# Antibody mutations against a Pseudomonas NIPSNAP family protein

The antibody Fv covered a largely helical surface on a NIPSNAP family protein from Pseudomonas, where acidic and basic side chains lay among a few hydrophobic ones. All structures and changes in binding described here were predicted, and none was measured.

Target sequence: MITCHVRYAIDPYQLPAFESYSRQWIGVVTRMGGQHHGYFLPAEGANNIAYCLFSFANLAEYERYRKESELDEECIRLVAEATQQRFILSYERTFLRPVLD

Starting Fv: VH: EVQLQESGAELMKPGASVKISCKATGYNILNRFMEWIKQRPGHSLEWIGEIAPRDIDTYYNEKVKGKVTFTADASSNTAYMQLSSLTSEDSAVYYCARSLRVFDYWGQGTTLTVSS VL: DIELTQSPATLSVTPGDSVSLSCRASQSIRKLLHWYQQKSHESPRLLIKYASDYVSGIPSRFSGSGSGTDFTLSINSVETEDFGVYFCQQSFKEPWTFGGGTKLDIK

Modelled complex:
Amino acid sequence: MITCHVRYAIDPYQLPAFESYSRQWIGVVTRMGGQHHGYFLPAEGANNIAYCLFSFANLAEYERYRKESELDEECIRLVAEATQQRFILSYERTFLRPVLD
Amino acid sequence: EVQLQESGAELMKPGASVKISCKATGYNILNRFMEWIKQRPGHSLEWIGEIAPRDIDTYYNEKVKGKVTFTADASSNTAYMQLSSLTSEDSAVYYCARSLRVFDYWGQGTTLTVSS
Amino acid sequence: DIELTQSPATLSVTPGDSVSLSCRASQSIRKLLHWYQQKSHESPRLLIKYASDYVSGIPSRFSGSGSGTDFTLSINSVETEDFGVYFCQQSFKEPWTFGGGTKLDIK
């Protein structure tokens, strides 16, 4: 199993837009064969950093997810909204081996 | 309106090769996977494999490795499945289906009969 | 490969009855389970996607439920046009696989 960790730098004045984006993306990952572990938005401390974690069986399954998401109408709309509204300023992806039990 | 039109029924001899076409209308075949499915009389559906959008990568069920080849022609909006070295086990109805994980539109089926 | 086991193999009912068709997976496939209807000499038609999501153009009498390994297709008040074979299909892990089918017959 491989886990994708994403660290987001977000616009702190657009948290509701990022939260809506996050809820919808959980559903996307799930229906494309991934296991989503959630989004984690600012609560206390820094007001502009968020995280998410999701897993696939291997990198090949992650690659298939990427191909599907580029063509999926919901994903295209979500990415277009984020790009237009600029509530995600930057991000970094890290691929990790999970230890869950 | 999305439609998938397959080529007509084929009667073939053992050892021959056949190429089945699947013409799409109402969408661009480079925007979805195309799936190929086999159904022998009285049997369930068996996934043969798929051709990916854009990069046209192919993925085959291990059970048909070396038997089947998928291609696509973007200019005619048509996908193809070639079956080689035909045997009586290849006699079936063959479907194409459009997908992103879910097979939402299906061709009408192509009946292949392999007999001596 | 992920095996899907459908039961019963055949179900005989009178129009107006409500029925449930079972699909069991050999391992968890979460909600990545889809249902198709195939009438005699026709291609399959998508009925339900992702275990329970409705498909545009499909009558509301069709509904799906379940997750993990146990899934159900329900038909509330069967109509004469509903007779045929019903297949479940998983899209959790390649190769994609189908169940053996449940034939819905008129009693």

Residues are numbered sequentially along each chain, not by an antibody scheme. Each candidate was made from, and compared with, the best design so far, called the template.

1. Heavy-chain R54L/D57R with light-chain R30S/W96Q ranked worse than the starting design. In CDR-H2, position 54 lost its salt bridge to target E70, while position 57 traded a bridge to target K67 for one to E63, bringing positive charge near K67. The light-chain mutations removed hydrogen bonds to the backbone of target G33 and G34 and most packing on R64. No single cause was isolated.

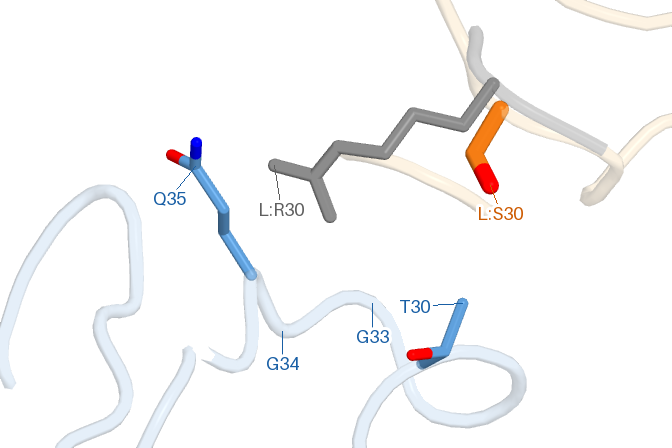
Light-chain R30S near target T30, G33, G34 and Q35, with the old side chain gray, the new one orange and target residues blue. Each close-up shows one of several predicted models, with close polar atoms joined by dashes; the discussion ignores those that don't recur across predictions.

2. Heavy-chain L100W ranked far worse. The CDR-H3 leucine had rested against target E68, L71 and D72, whereas tryptophan left the complex without a reliable model. Its rigid double ring was probably too bulky for this site.

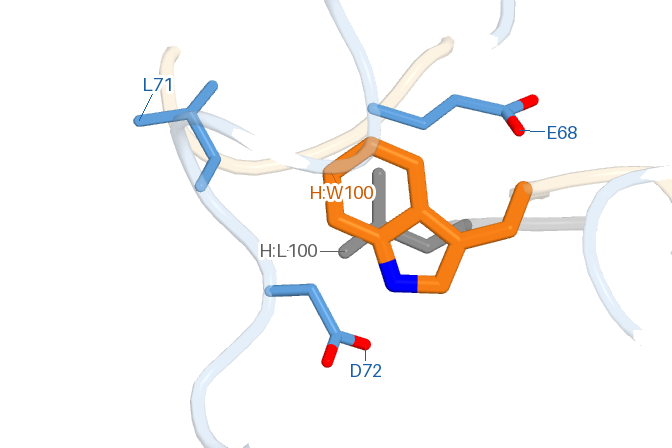
Heavy-chain L100W with target E68, L71 and D72.

3. With heavy-chain R101S, the ranking fell sharply. This CDR-H3 arginine had formed a salt bridge with target E68, hydrogen-bonded to the M32 backbone and packed against both residues. Serine, short and uncharged, presumably could not replace it, and the binder could not be placed with confidence.

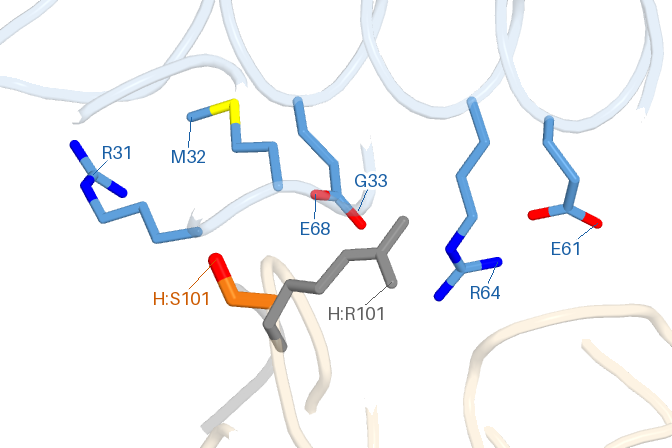
Heavy-chain R101S with target R31, M32, G33, E61, R64 and E68.

4. Light-chain E94Q ranked better and became the template. The CDR-L3 glutamate's salt bridge to target R64 gave way to a backbone hydrogen bond with target E61. R64 gained a bridge to heavy-chain E35 and a hydrogen bond to the heavy-chain L100 backbone. Removing negative charge near E61 may have helped, especially as R64 found other partners.

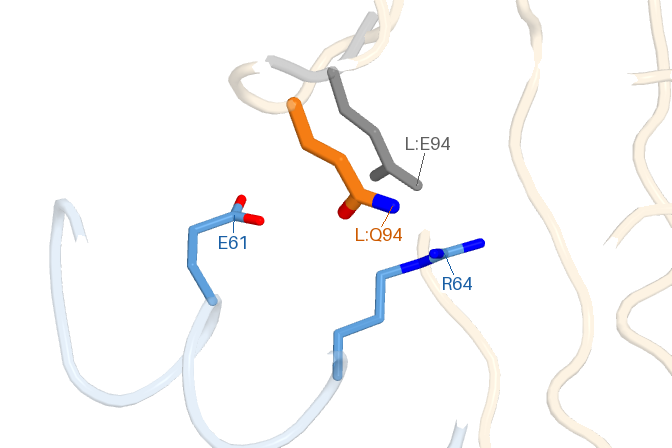
Light-chain E94Q with target E61 and R64.

5. Heavy-chain E35Y ranked far worse. Tyrosine at this CDR-H1 position only grazed target R64, ending the new salt bridge, and heavy-chain F33 and L100 also lost their contacts with R64. A large neutral ring seemed a poor substitute for a carboxylate beside this arginine.

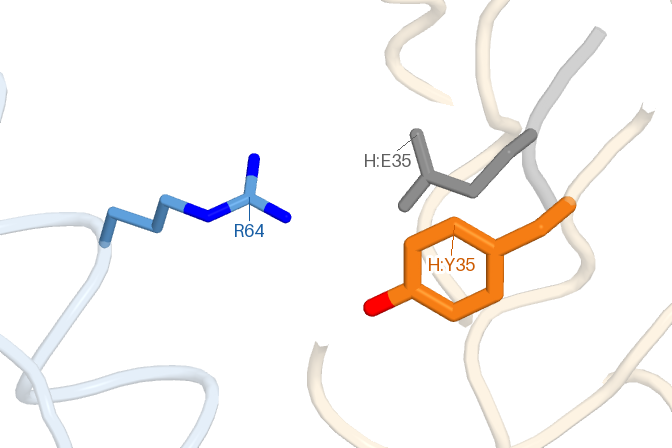
Heavy-chain E35Y with target R64.

6. Combining heavy-chain D55E with light-chain R30K/Y50W/W96T gave a far worse ranking. The longer acid in CDR-H2 lost the bridge to target K67 and approached the similarly charged E70. Light-chain position 30 shifted from target Q35 to the G34 backbone, position 50 kept its packing on R31 but not its hydrogen bond, and position 96 left R64. Any of these could have contributed.

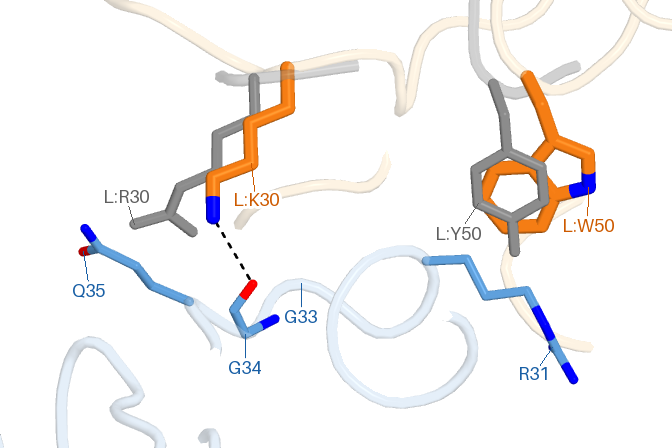
Light-chain R30K/Y50W with target R31, G33, G34 and Q35.

7. Heavy-chain F33T/Y59E/S99G/R101G also ranked far worse, and no dependable binding arrangement emerged. The mutations removed the ring lying against target R64 and E68, the tyrosine hydrogen-bonded to K67, a serine at the edge of R64, and the arginine paired with E68. Given candidate 3, losing that arginine might alone have sufficed.

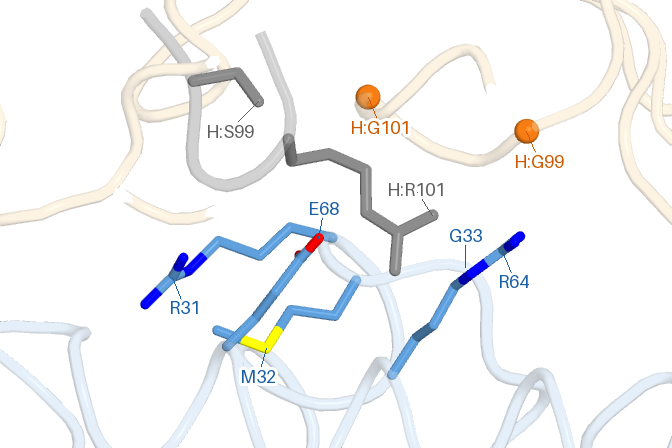
Heavy-chain R101G/S99G with target R31, M32, G33, R64 and E68.

8. Heavy-chain P53I/L100T/R101K with light-chain R30T ranked far below the template. Lysine still lay against target M32 and E68 but made neither the hydrogen bond nor the salt bridge, suggesting that positive charge alone did not replace arginine's branched tip. Heavy-chain positions 53 and 100 lost target L71, and light-chain position 30 lost Q35, so the cause remained uncertain.

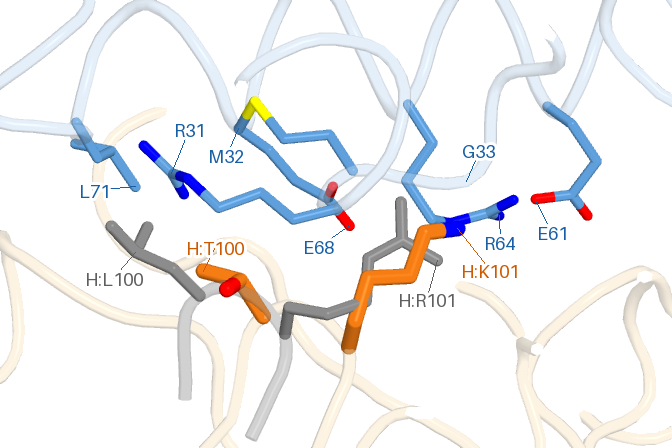
Heavy-chain R101K/L100T with target R31, M32, G33, E61, R64, E68 and L71.

9. Light-chain Q94R ranked far better and was carried forward. Where glutamine had offered a backbone hydrogen bond, arginine formed a salt bridge with target E61, hydrogen-bonded to the A60 backbone and packed against E61 and R64. Neighboring light-chain K93 settled against target A57 and E61. These gains apparently outweighed the like charge of R64 and the loss of contacts from heavy-chain R54 to target E70 and heavy-chain Y59 to target K67.

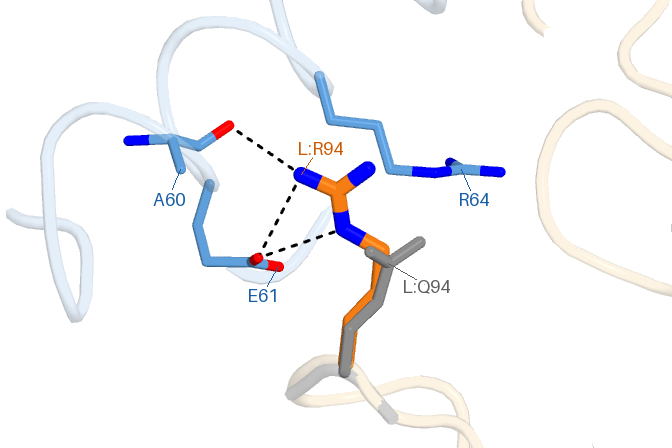
Light-chain Q94R with target A60, E61 and R64.

10. Heavy-chain L30T/I56G with light-chain R30N/R94L ranked worse. The heavy-chain positions had little or no target contact before or after, and light-chain position 30 lost its packing on target Q35. Leucine at light-chain position 94 still met target R64 but could not supply the polar bonds to A60 and E61, a plausible though unisolated cause.

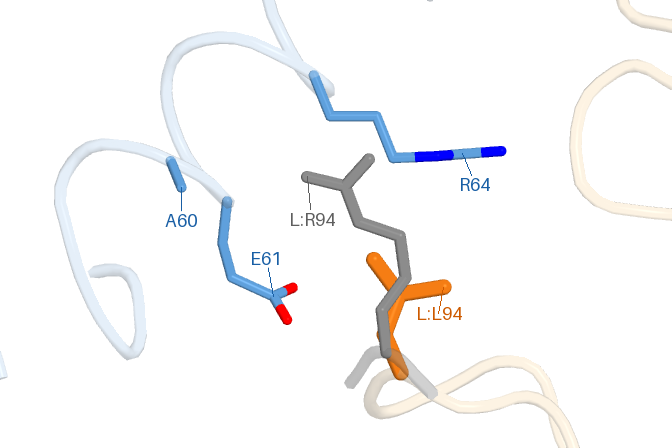
Light-chain R94L with target A60, E61 and R64.

11. Heavy-chain A52L left the ranking about the same, so the template was retained. Alanine in CDR-H2 had scarcely reached target K67, whereas leucine packed against K67 and L71, and heavy-chain R54 regained its bridge to target E70. Heavy-chain P53 lost contact with L71, perhaps offsetting the gain.

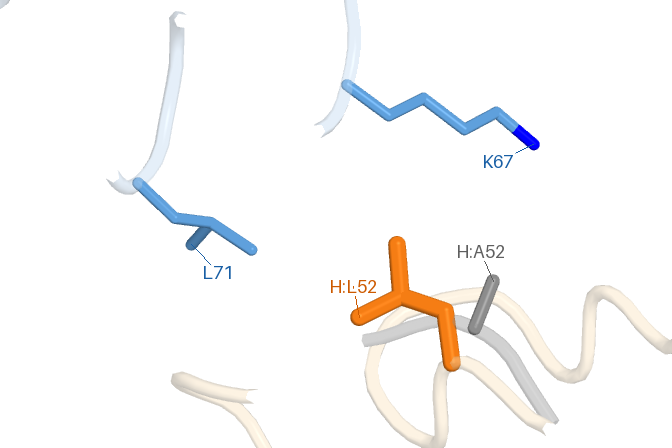
Heavy-chain A52L with target K67 and L71.

12. Light-chain K93Q ranked about level and was not kept. Glutamine in CDR-L3 retained the packing on target A57 but not on E61. The lysine had formed no salt bridge there, which may explain why its charge was dispensable.

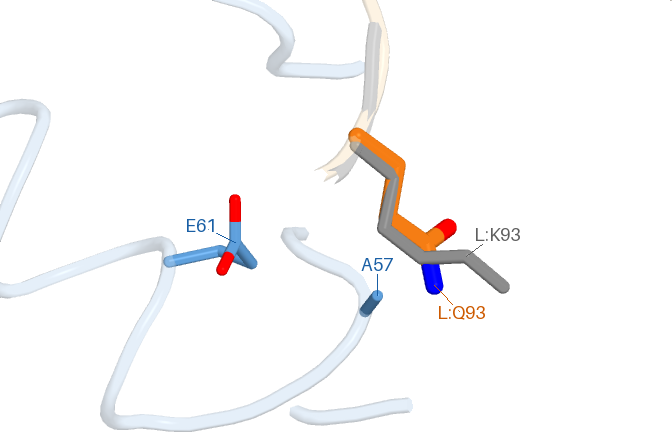
Light-chain K93Q with target A57 and E61.

13. For light-chain R94M, the ranking was far worse. Methionine preserved packing on target R64 but lost the A60 hydrogen bond and the E61 salt bridge. This single mutation suggested that arginine's charged, hydrogen-bonding end mattered more than its length.

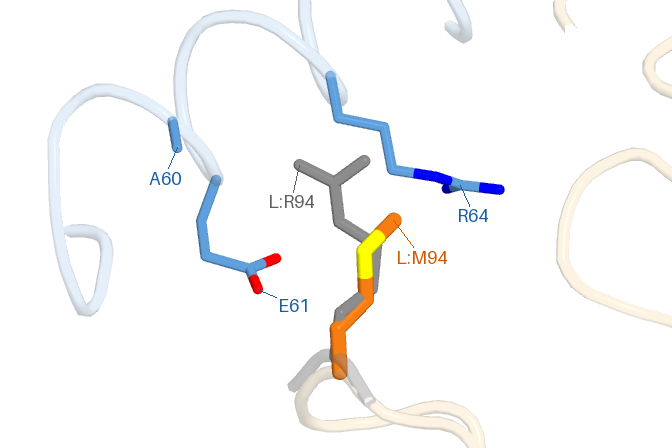
Light-chain R94M with target A60, E61 and R64.

14. Heavy-chain R54L made little difference to the ranking and was set aside. Leucine packed against target L71, which arginine had only brushed. In this template the CDR-H2 arginine had no bridge to target E70, so there was probably little to lose.

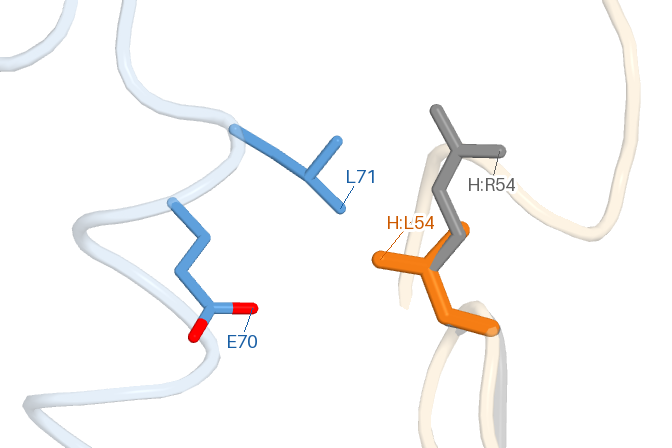
Heavy-chain R54L with target E70 and L71.

15. Heavy-chain N31S/A52L/F103I with light-chain R30N ranked better and became the template. Heavy-chain L52 again packed against target K67 and L71, and heavy-chain R54 again bridged to target E70. Heavy-chain position 31 remained marginal, and position 103 made no lasting target contact. Light-chain position 30 left target Q35 to graze T30 and G34, while light-chain F92 gained packing on target G33. Since A52L alone had been neutral, no one mutation could be credited.

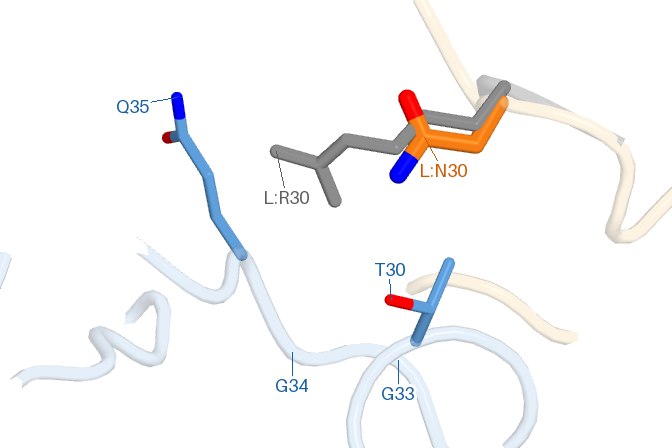
Light-chain R30N with target T30, G33, G34 and Q35.

16. Heavy-chain L100M ranked about the same and was not adopted. Methionine kept leucine's backbone hydrogen bond to target R64 and its packing on E68 and L71. Unlike tryptophan, a flexible hydrophobic side chain of similar size appeared to fit.

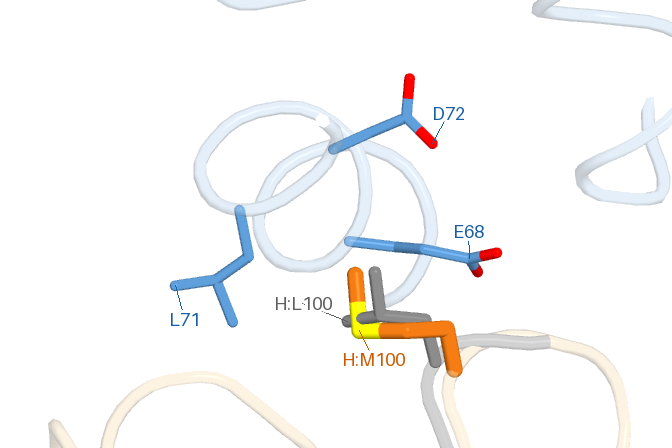
Heavy-chain L100M with target E68, L71 and D72.

17. Heavy-chain L30I left the ranking essentially unchanged, and the template stood. Both isomers at this CDR-H1 position only skimmed target L71, consistent with a peripheral role.

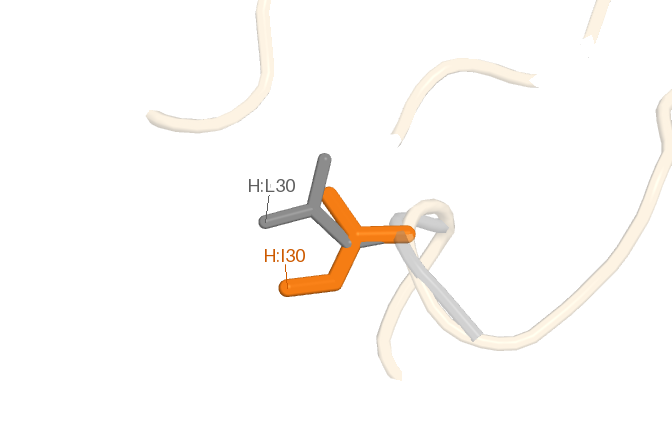
Heavy-chain L30I, with no target residue close enough to be drawn.

Candidate 15 was the best design overall. It carried heavy-chain N31S/A52L/F103I and light-chain R30N/E94R, ranked far better than the start, and had a confidently predicted interface.

Final Fv: VH: EVQLQESGAELMKPGASVKISCKATGYNILSRFMEWIKQRPGHSLEWIGEILPRDIDTYYNEKVKGKVTFTADASSNTAYMQLSSLTSEDSAVYYCARSLRVIDYWGQGTTLTVSS VL: DIELTQSPATLSVTPGDSVSLSCRASQSINKLLHWYQQKSHESPRLLIKYASDYVSGIPSRFSGSGSGTDFTLSINSVETEDFGVYFCQQSFKRPWTFGGGTKLDIK

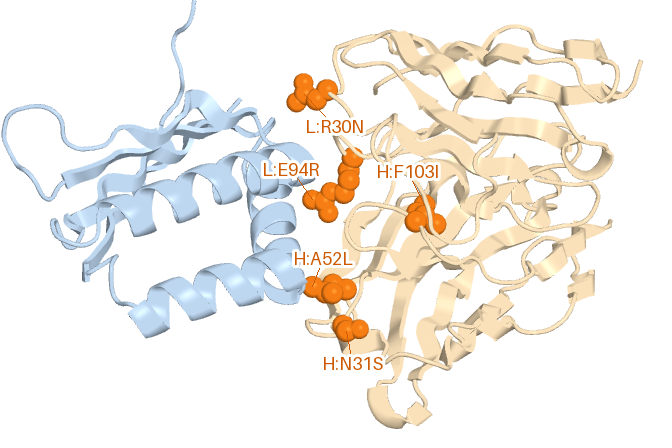
The final complex, with the target pale blue, the binder pale orange and side chains that differ from the start as orange spheres.

The predictions favored a binder matched to the alternating charges along the target helix from E61 to L71. The clearest preferences were for arginine at light-chain position 94, meeting target E61 and the A60 backbone, and at heavy-chain position 101, meeting target E68 and the M32 backbone. Target R64 was served by the acids heavy-chain E35 and E50 and the rings of heavy-chain F33 and light-chain W96. Heavy-chain D55 and D57 paired with target K67. Of these acids and rings, only E35 was tested alone. Beside target L71, heavy-chain position 100 suited a medium-sized hydrophobic residue, leucine or methionine.

The predictions argued against acidic or neutral residues at light-chain position 94 and, in the heavy chain, against a short side chain at 101, tryptophan at 100 and tyrosine at 35. Heavy-chain positions 30, 52 and 54 and light-chain position 93 tolerated the single mutations tried, with little change in predicted binding.